# An antibody Fv against a MarR family regulator

## The starting design

The starting design is an antibody Fv set against a largely basic face of a MarR family transcriptional regulator from Pseudomonadota. All structures and binding effects here are computed estimates that only experiment could confirm.

Target: MFTVQRIYAYRPDPEQTAVFIDRLYPRGIRKEVFATALWLKDITPSANLRRWYHENPAEHFDGFVSRYHEELHGDTEQTAIRQLLELERQHGSILLLTAVKDPHHSHVSALEQFLGTSFEYRD

Starting design: VH: EVKLEESGGGLVQPGGSMKLSCVASGITFSDYEMSWVRQSPEKGLEWVAEIRNKELNYATHYAASVKGRFTISRDDSKSSVYLQMNNLRPEDTGIYYCTTLPTDDIGAYYWGQGTSLTVSS VL: DIVLTQSPASLAVSLGQRATISCRASESLSDIPGAYPNWFQQRPGQPPKLLIYAASDLASGVPARFSGSGSGTDFSLNIHPMEEDDTAMYFCQQLSPDSQTFGGGTKLEIK

Predicted structure:
């Protein structure tokens, strides 16, 4: 099971496996807190795709989802996906951390769609 | 269209006080962390202060050169950030820019046009 | 505080040639999350404009003739080919968790 939480509400818990799924370091998070999560950069959208999306988010979101799904078929991204799914099998519950303001309309929801599973979104 | 508009600059004598304002439009202001950066011919660009959003408890940080003299604040209901400047010195002279702070989104690093402050006898 | 030292202070480059601007940090940025430098362009009478973030990633709307590179303490901005509109001041910036630092700037002109 995957639960999505904004990293700013994250409290480290040794019983909870946490994975950070953004490309950029979340500036307001202390390094001691951040170090308790696995930073899975290879699952994130490319810098070029993110730049294209942010030029016009409202118009580009559907295209962003399609192109991100294409990227997720790459060797690097598939290795990251296998790592994530193996962690889920081992621990049963994975906390996905993001700095994104609206995870329901982002690479987080696009990844949920790609994996074909439902994420539980926390406030 | 995102817009940051500074105001409140002008001429002030050394030891005086001034308050700068910055009004944001085209963004959900309460989500953004905000900063003031100043520029002078002598020092170039110099960060002054920053204020986090509600999620980060409105935490503030200051450059050493202004700590204890300047106070950054915000009013999310007015989409505004402020800089209260006390005990002004000639070296505080410059153009003051209101900026957002970078997020995980690279397009969210906005700058205003600046407001001019002159501290002179 | 991390000090950023830019060089040269002034640079003149012929149209179509390569311009290289250096930014050196007073301590290694490899161990400071999020501290890798941004680069800004400032044309006369305008606010700074983001060109490069995280040392090497192009900001939205920035042409590919701008590039950034470096690691540790040594970073650079490259412009190739040099165009007339590239005459400006250029600044590097680092963002640590609780502070920001700018380089002293480099004036770039057409030779």
């Amino acid at each position: 099971m995957f639960t999505v939480q904004r990293i700013y509400a994250y409290r480290p818990d040794p019983e909870q496996t946490a994975v950070f799924i953004d490309r950029l370091y979340p500036r307001g998070i202390r390094k001691e807190v951040f170090a308790t999560a696995l930073w899975l950069k290879d699952i994130t959208p490319s810098a070029n795709l993110r730049r294209w999306y942010h030029e016009n988010p409202a118009e580009h979101f559907d295209g962003f989802v399609s192109r991100y799904h294409e990227e997720l078929h790459g060797d690097t991204e598939q290795t990251a996906i296998r790592q994530l799914l193996e962690l889920e099998r081992q621990h049963g519950s994975i906390l996905l951390l993001t700095a994104v303001k609206d995870p329901h309309h982002s690479h987080v929801s696009a990844l949920e769609q790609f994996l074909g599973t439902s994420f539980e979104y926390r406030d | 269209e995102v817009k940051l508009e500074e105001s409140g600059g002008g001429l002030v004598q050394p030891g005086g006080s001034m308050k700068l304002s910055c009004v944001a439009s085209g963004i959900t202001f309460s989500d953004y962390e905000m900063s003031w950066v100043r520029q002078s011919p002598e020092k170039g660009l110099e960060w002054v202060a920053e204020i986090r959003n509600k999620e980060l408890n409105y935490a503030t940080h200051y450059a050493a050169s202004v700590k204890g003299r300047f106070t950054i604040s915000r009013d999310d209901s007015k989409s505004s950030v402020y800089l209260q400047m006390n005990n002004l010195r000639p070296e505080d002279t410059g153009i003051y820019y209101c900026t957002t702070l970078p997020t995980d989104d690279i397009g969210a690093y906005y700058w205003g046009q600046g407001t001019s402050l002159t501290v002179s006898s | 505080d991390i000090v950023l030292t830019q060089s040269p202070a002034s640079l003149a480059v012929s149209l179509g040639q390569r311009a290289t601007i250096s930014c050196r940090a007073s301590e290694s940025l490899s161990d400071i999350p999020g501290a890798y430098p941004n680069w800004f362009q400032q044309r006369p009478g305008q606010p700074p404009k983001l060109l490069i973030y995280a040392a090497s990633d192009l900001a939205s709307g920035v042409p590919a003739r701008f590039s950034g590179s470096g690691s540790g303490t040594d970073f650079s901005l490259n412009i190739h080919p040099m165009e007339e509109d590239d005459t400006a001041m250029y600044f590097c910036q680092q963002l640590s968790p609780d502070s920001q630092t700018f380089g002293g700037g480099t004036k770039l002109e057409i030779k």

Numbering runs sequentially along each chain. Target R27, in a loop, forms a salt bridge with VH E50 and also meets CDR-L3. On one side, CDR-H2 reaches target R6 and Y8. On the other, CDR-L2 and CDR-H3 meet the target helix carrying A47, R50, R51 and H54. Each step edits the baseline, meaning the best design so far.

## The flanks and the rim

Step 1. Once VH E55→W and VL D57→Q are in the sequence, predicted affinity is far lower. In the baseline, VH E55 pairs with target R6 and rests on Y8, while VL D57 pairs with target R23 and touches A47. The variant has no reliable pose. Removing two acids that face arginines is a plausible cause, though their shares cannot be separated.

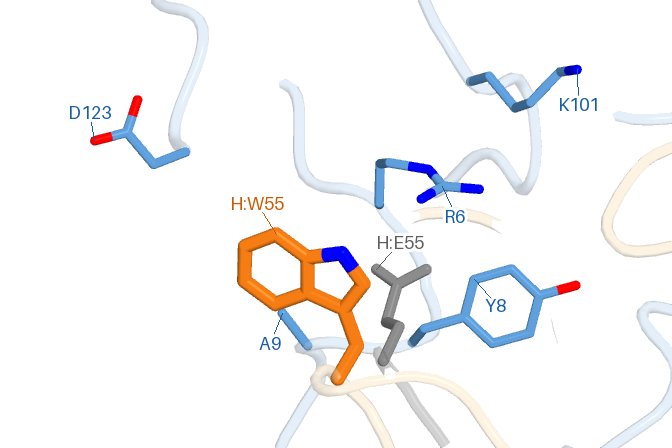
VH E55→W near target R6, Y8 and K101, with the old side chain gray, the new one orange and target residues blue. These views use one predicted model apiece and draw its polar contacts as dashes; the text counts only contacts that most of the models share.

Step 2. Modelled engagement by the VH L56→Y, VL L58→I variant wanes sharply. The original leucines, in CDR-H2 and CDR-L2, lie against target Y8 and R51 respectively, and the variant's placement is uncertain. Tyrosine may be too bulky, or isoleucine's branch near the backbone may fit poorly. The starting design stays.

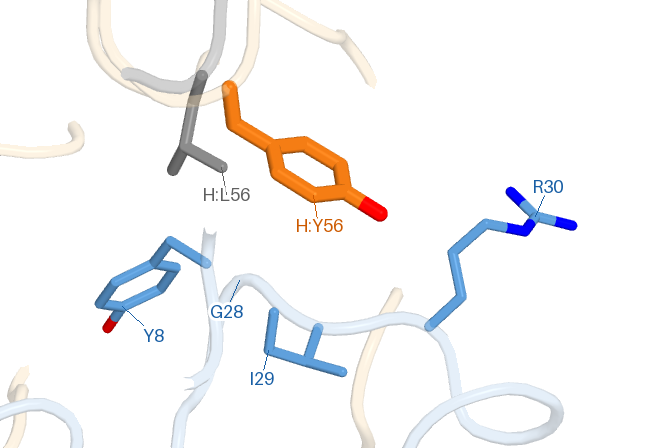
VH L56→Y beside target Y8, G28 and I29.

Step 3. If VH L56→Y is introduced with VL Y53→W, the computed verdict is severe impairment. Framework residue VL Y53 contacts target L24 and hydrogen-bonds to R50, and tryptophan lacks its hydroxyl. Again no dependable pose emerges. VH Y56 has now appeared in two rejected variants, which casts suspicion on it without isolating it.

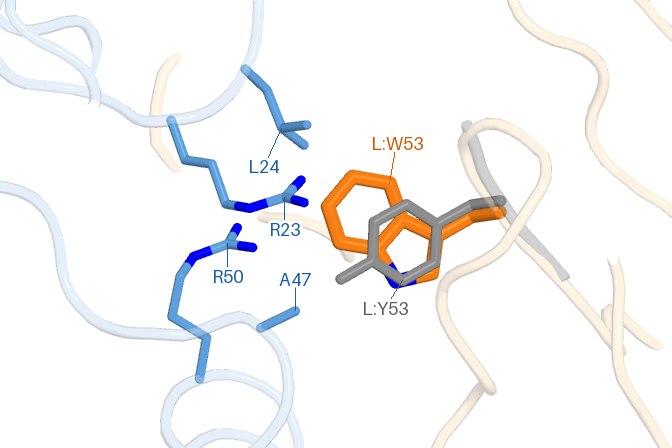
VL Y53→W, overlaid on the earlier design's pose, with target R23, L24, A47 and R50.

Step 4. Incorporating VH D104→K and VL P97→W reduces predicted affinity. VH D104, in CDR-H3, makes a backbone hydrogen bond to target R50 but sits near the like-charged D22, while VL P97 only grazes target R27. Lysine might relieve the repulsion, yet it adds positive charge near target R50. With no trustworthy pose for the variant, the cause stays open and both edits are dropped.

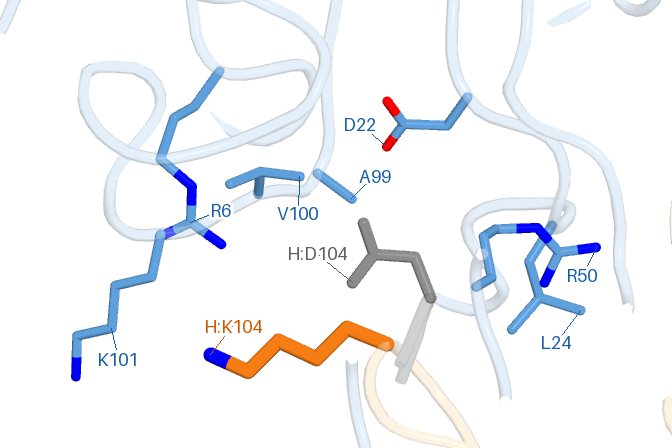
VH D104→K among target D22, R50, V100 and K101.

## Around target Y8 and the R27 loop

Step 5. Once VH R52→K and VH T103→I are in place, predicted affinity is higher. VH T103 only brushes target L24, whereas isoleucine lies against target Y8 and makes a backbone hydrogen bond to it. VH K52 remains a positive charge near target R27, as the arginine was. Salt bridges also appear from VH E33 to target R27 and from VL D98 to target R30. Hydrophobic packing and better charge pairing probably both help, and the two edits join the baseline.

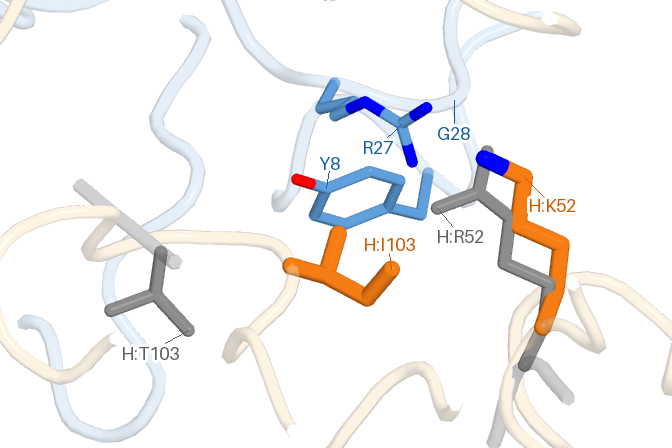
VH R52→K and VH T103→I with target Y8, R27 and G28.

Step 6. Computed engagement by the VL P33→F, VL Y53→W variant falls steeply. In CDR-L1, proline touches both target Y25 and F34, but phenylalanine keeps only Y25. VL W53 meets target L24 just as tyrosine does. The backbone hydrogen bond from VL D31 to target K31 and the salt bridge from VL D98 to target R30 both go. The larger rings gain no partners and may displace the VL loops, so the baseline stands.

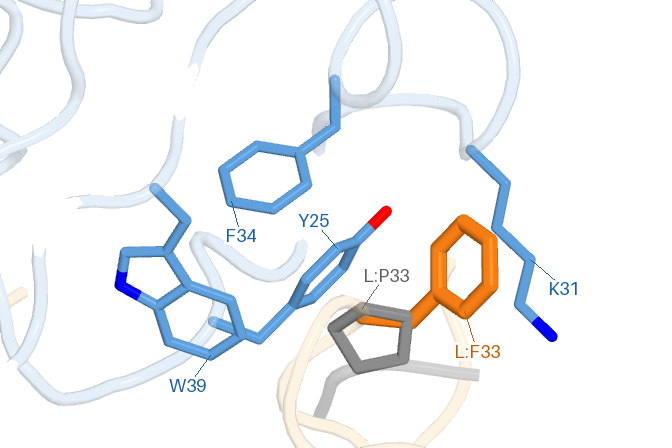
VL P33→F near target Y25, K31 and F34.

Step 7. If VH E55→D and VH A108→L are introduced, the predicted verdict is improvement. The shorter acid retains the salt bridge to target R6 and the contact with Y8. VH A108 has no lasting partner, but leucine reaches target H54, a likely source of the gain. VH D104 also picks up target V100 and VL S60 bonds to the backbone of target R51, while VL P33 loses target F34. Both edits carry forward.

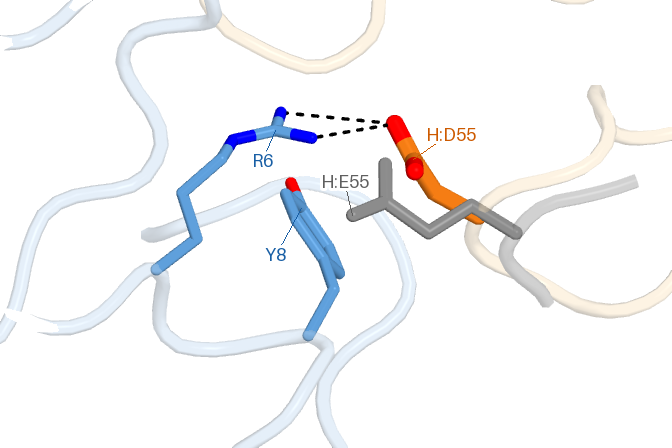
VH E55→D with target R6 and Y8.

Step 8. Incorporating VH L56→V, VH P102→K and VL Y36→F boosts predicted affinity. Valine covers target Y8 and G28 as leucine does, and the other two positions have no stable target contact before or after. The gains lie elsewhere: VH I103 and I106 settle against target R27, and the VL A59 backbone bonds to target R51. Replacing proline may let CDR-H3 adjust, but no single edit can be credited. All three are kept.

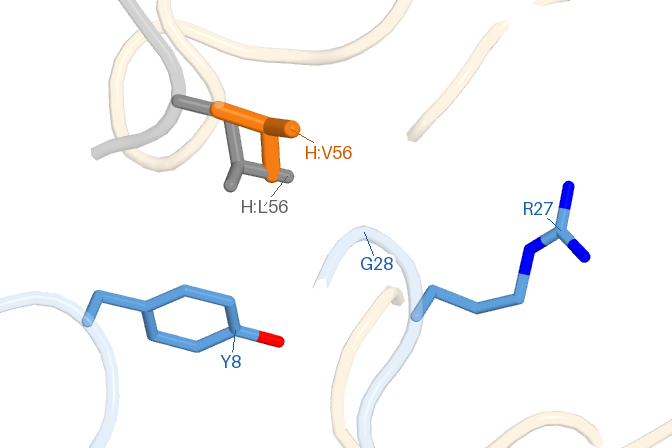
VH L56→V beside target Y8, R27 and G28.

## CDR-H3 and its neighbours

Step 9. Once VH K52→R and VH Y109→F are in the sequence, modelled affinity is much lower. Either basic residue at VH 52 sits near target R27, and neither ring at VH 109 holds a target contact. VH I103 loses target R27 and VH L108 loses target H54, although VL P33 gains target F34 and VL L95 gains target R27. A disturbed CDR-H3 may explain the drop, and neither edit is retained.

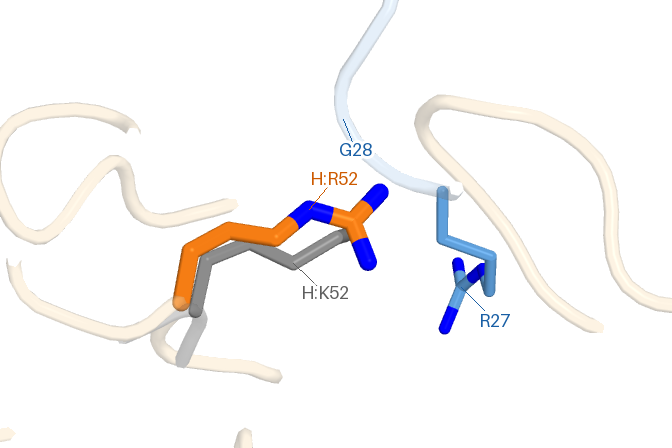
VH K52→R next to target R27 and G28.

Step 10. Predicted engagement by the VH I106→V, VL D31→N variant persists essentially unchanged. Valine still lies against target R27, and asparagine skims target K31 as aspartate does. Backbone hydrogen bonding to target R51 shifts from VL A59 and V62 to VL L58. These conservative edits appear tolerated, but the baseline stays as it is.

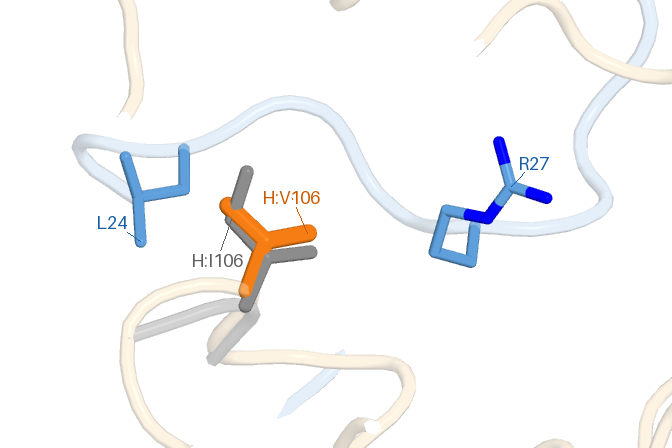
VH I106→V with target L24 and R27.

Step 11. If VH D55→K and VH I106→P are introduced, the computed verdict is heavy impairment. Lysine puts a positive charge where aspartate pairs with target R6 and touches Y8. Proline constrains the CDR-H3 backbone where isoleucine meets target R27. The variant cannot be placed with confidence, and either edit could be responsible, so both are discarded.

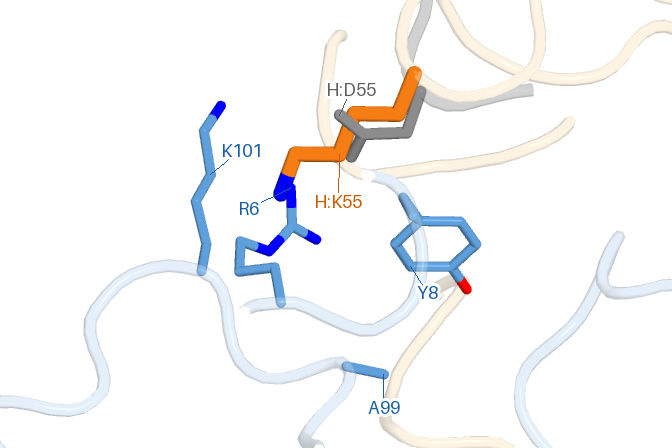
VH D55→K, superimposed on the earlier design's pose, with target R6, Y8 and K101.

## The R50 helix and the central loop

Step 12. Incorporating VH S30→P, VL A54→S and VL D57→W lowers expected affinity. VH 30 loses its faint contact with target K101, and VL 54 only brushes target L24 either way. VL W57 keeps target A47 but replaces the salt bridge to target R23 with simple packing. That exchange may be unfavorable, though the proline could also matter. The baseline is unchanged.

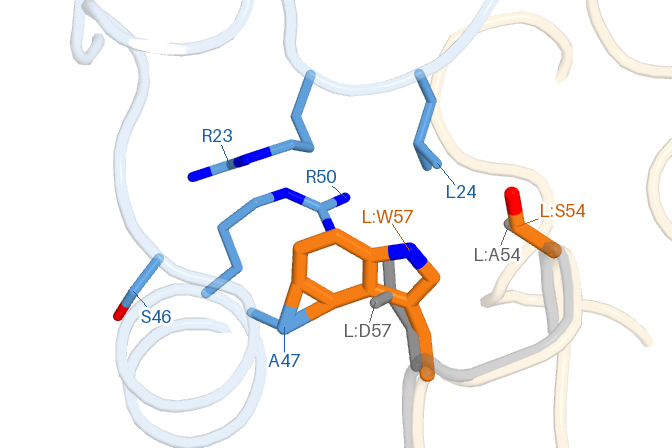
VL D57→W and VL A54→S near target R23, L24, A47 and R50.

Step 13. Once VH G107→M and VL P37→F are in the sequence, predicted affinity is higher. Glycine has no steady partner, whereas methionine's flexible side chain lies against target R51 and H54. VL 37 makes no lasting target contact in either form, but neighbouring VL F36 now meets target L24 and Y25, and VL L95 meets target R27. The added packing seems to outweigh losing the salt bridge from VL D57 to target R23, which is apparently dispensable here. Both edits enter the baseline.

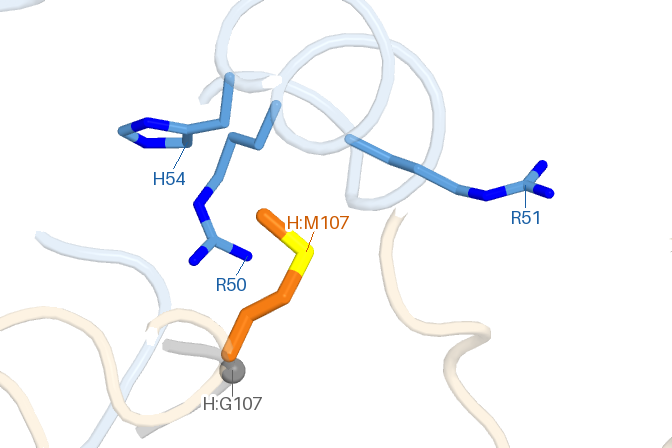
VH G107→M against target R50, R51 and H54.

Step 14. Modelled engagement by the VH K52→R, VL P97→D variant wanes. Arginine adds packing and a hydrogen bond to the backbone of target R27, with the like charges still close. VL 97 goes from grazing target R27 to bonding with the G28 backbone. VH D31, E33 and I103 gain contacts with target K101, R27 and L24 respectively. However, VH I103 loses target Y8 and its backbone bond with R27, and VH I106 also loses target R27. As in step 9, arginine at VH 52 accompanies a loosened CDR-H3, which may cost more than the new contacts return.

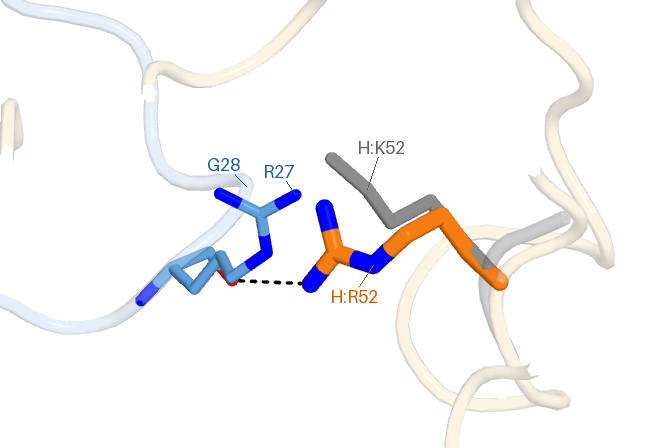
VH K52→R beside target R27 and G28.

## The final design

The best design is the baseline from step 13, which carries the edits from steps 5, 7, 8 and 13. Its predicted binding is far better than that of the start, and its interface is modelled with confidence.

Final design: VH: EVKLEESGGGLVQPGGSMKLSCVASGITFSDYEMSWVRQSPEKGLEWVAEIKNKDVNYATHYAASVKGRFTISRDDSKSSVYLQMNNLRPEDTGIYYCTTLKIDDIMLYYWGQGTSLTVSS VL: DIVLTQSPASLAVSLGQRATISCRASESLSDIPGAFFNWFQQRPGQPPKLLIYAASDLASGVPARFSGSGSGTDFSLNIHPMEEDDTAMYFCQQLSPDSQTFGGGTKLEIK

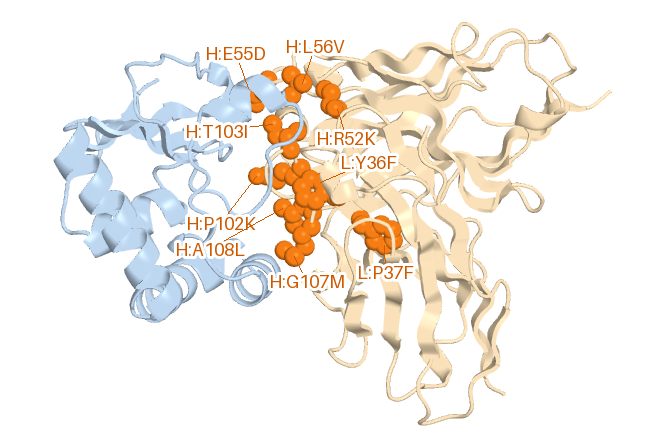
The whole final complex, with the target pale blue, the binder pale orange and side chains that differ from the start as orange spheres.

## What this target wants

The predictions favor surrounding target R27 with acids at VH 33 and 50 and aliphatic side chains at VH 101, 103 and 106 and VL 95. They also favor acids at VH 55, 31 and 105, facing target R6, K101 and R50 respectively.

Preferred packing comes from VH V56 and I103 at target Y8, VH M107 and L108 along the helix, and VL F36 and Y53 at target L24. The CDR-L2 region adds hydrogen bonds to target R51.

Edits were always combined, so the cautions are inferences. The predictions favor lysine over arginine at VH 52, and argue against losing the acid at VH 55, placing lysine at VH 104 or proline at VH 106, and putting large rings at VH 56 or VL 33, 53 and 57.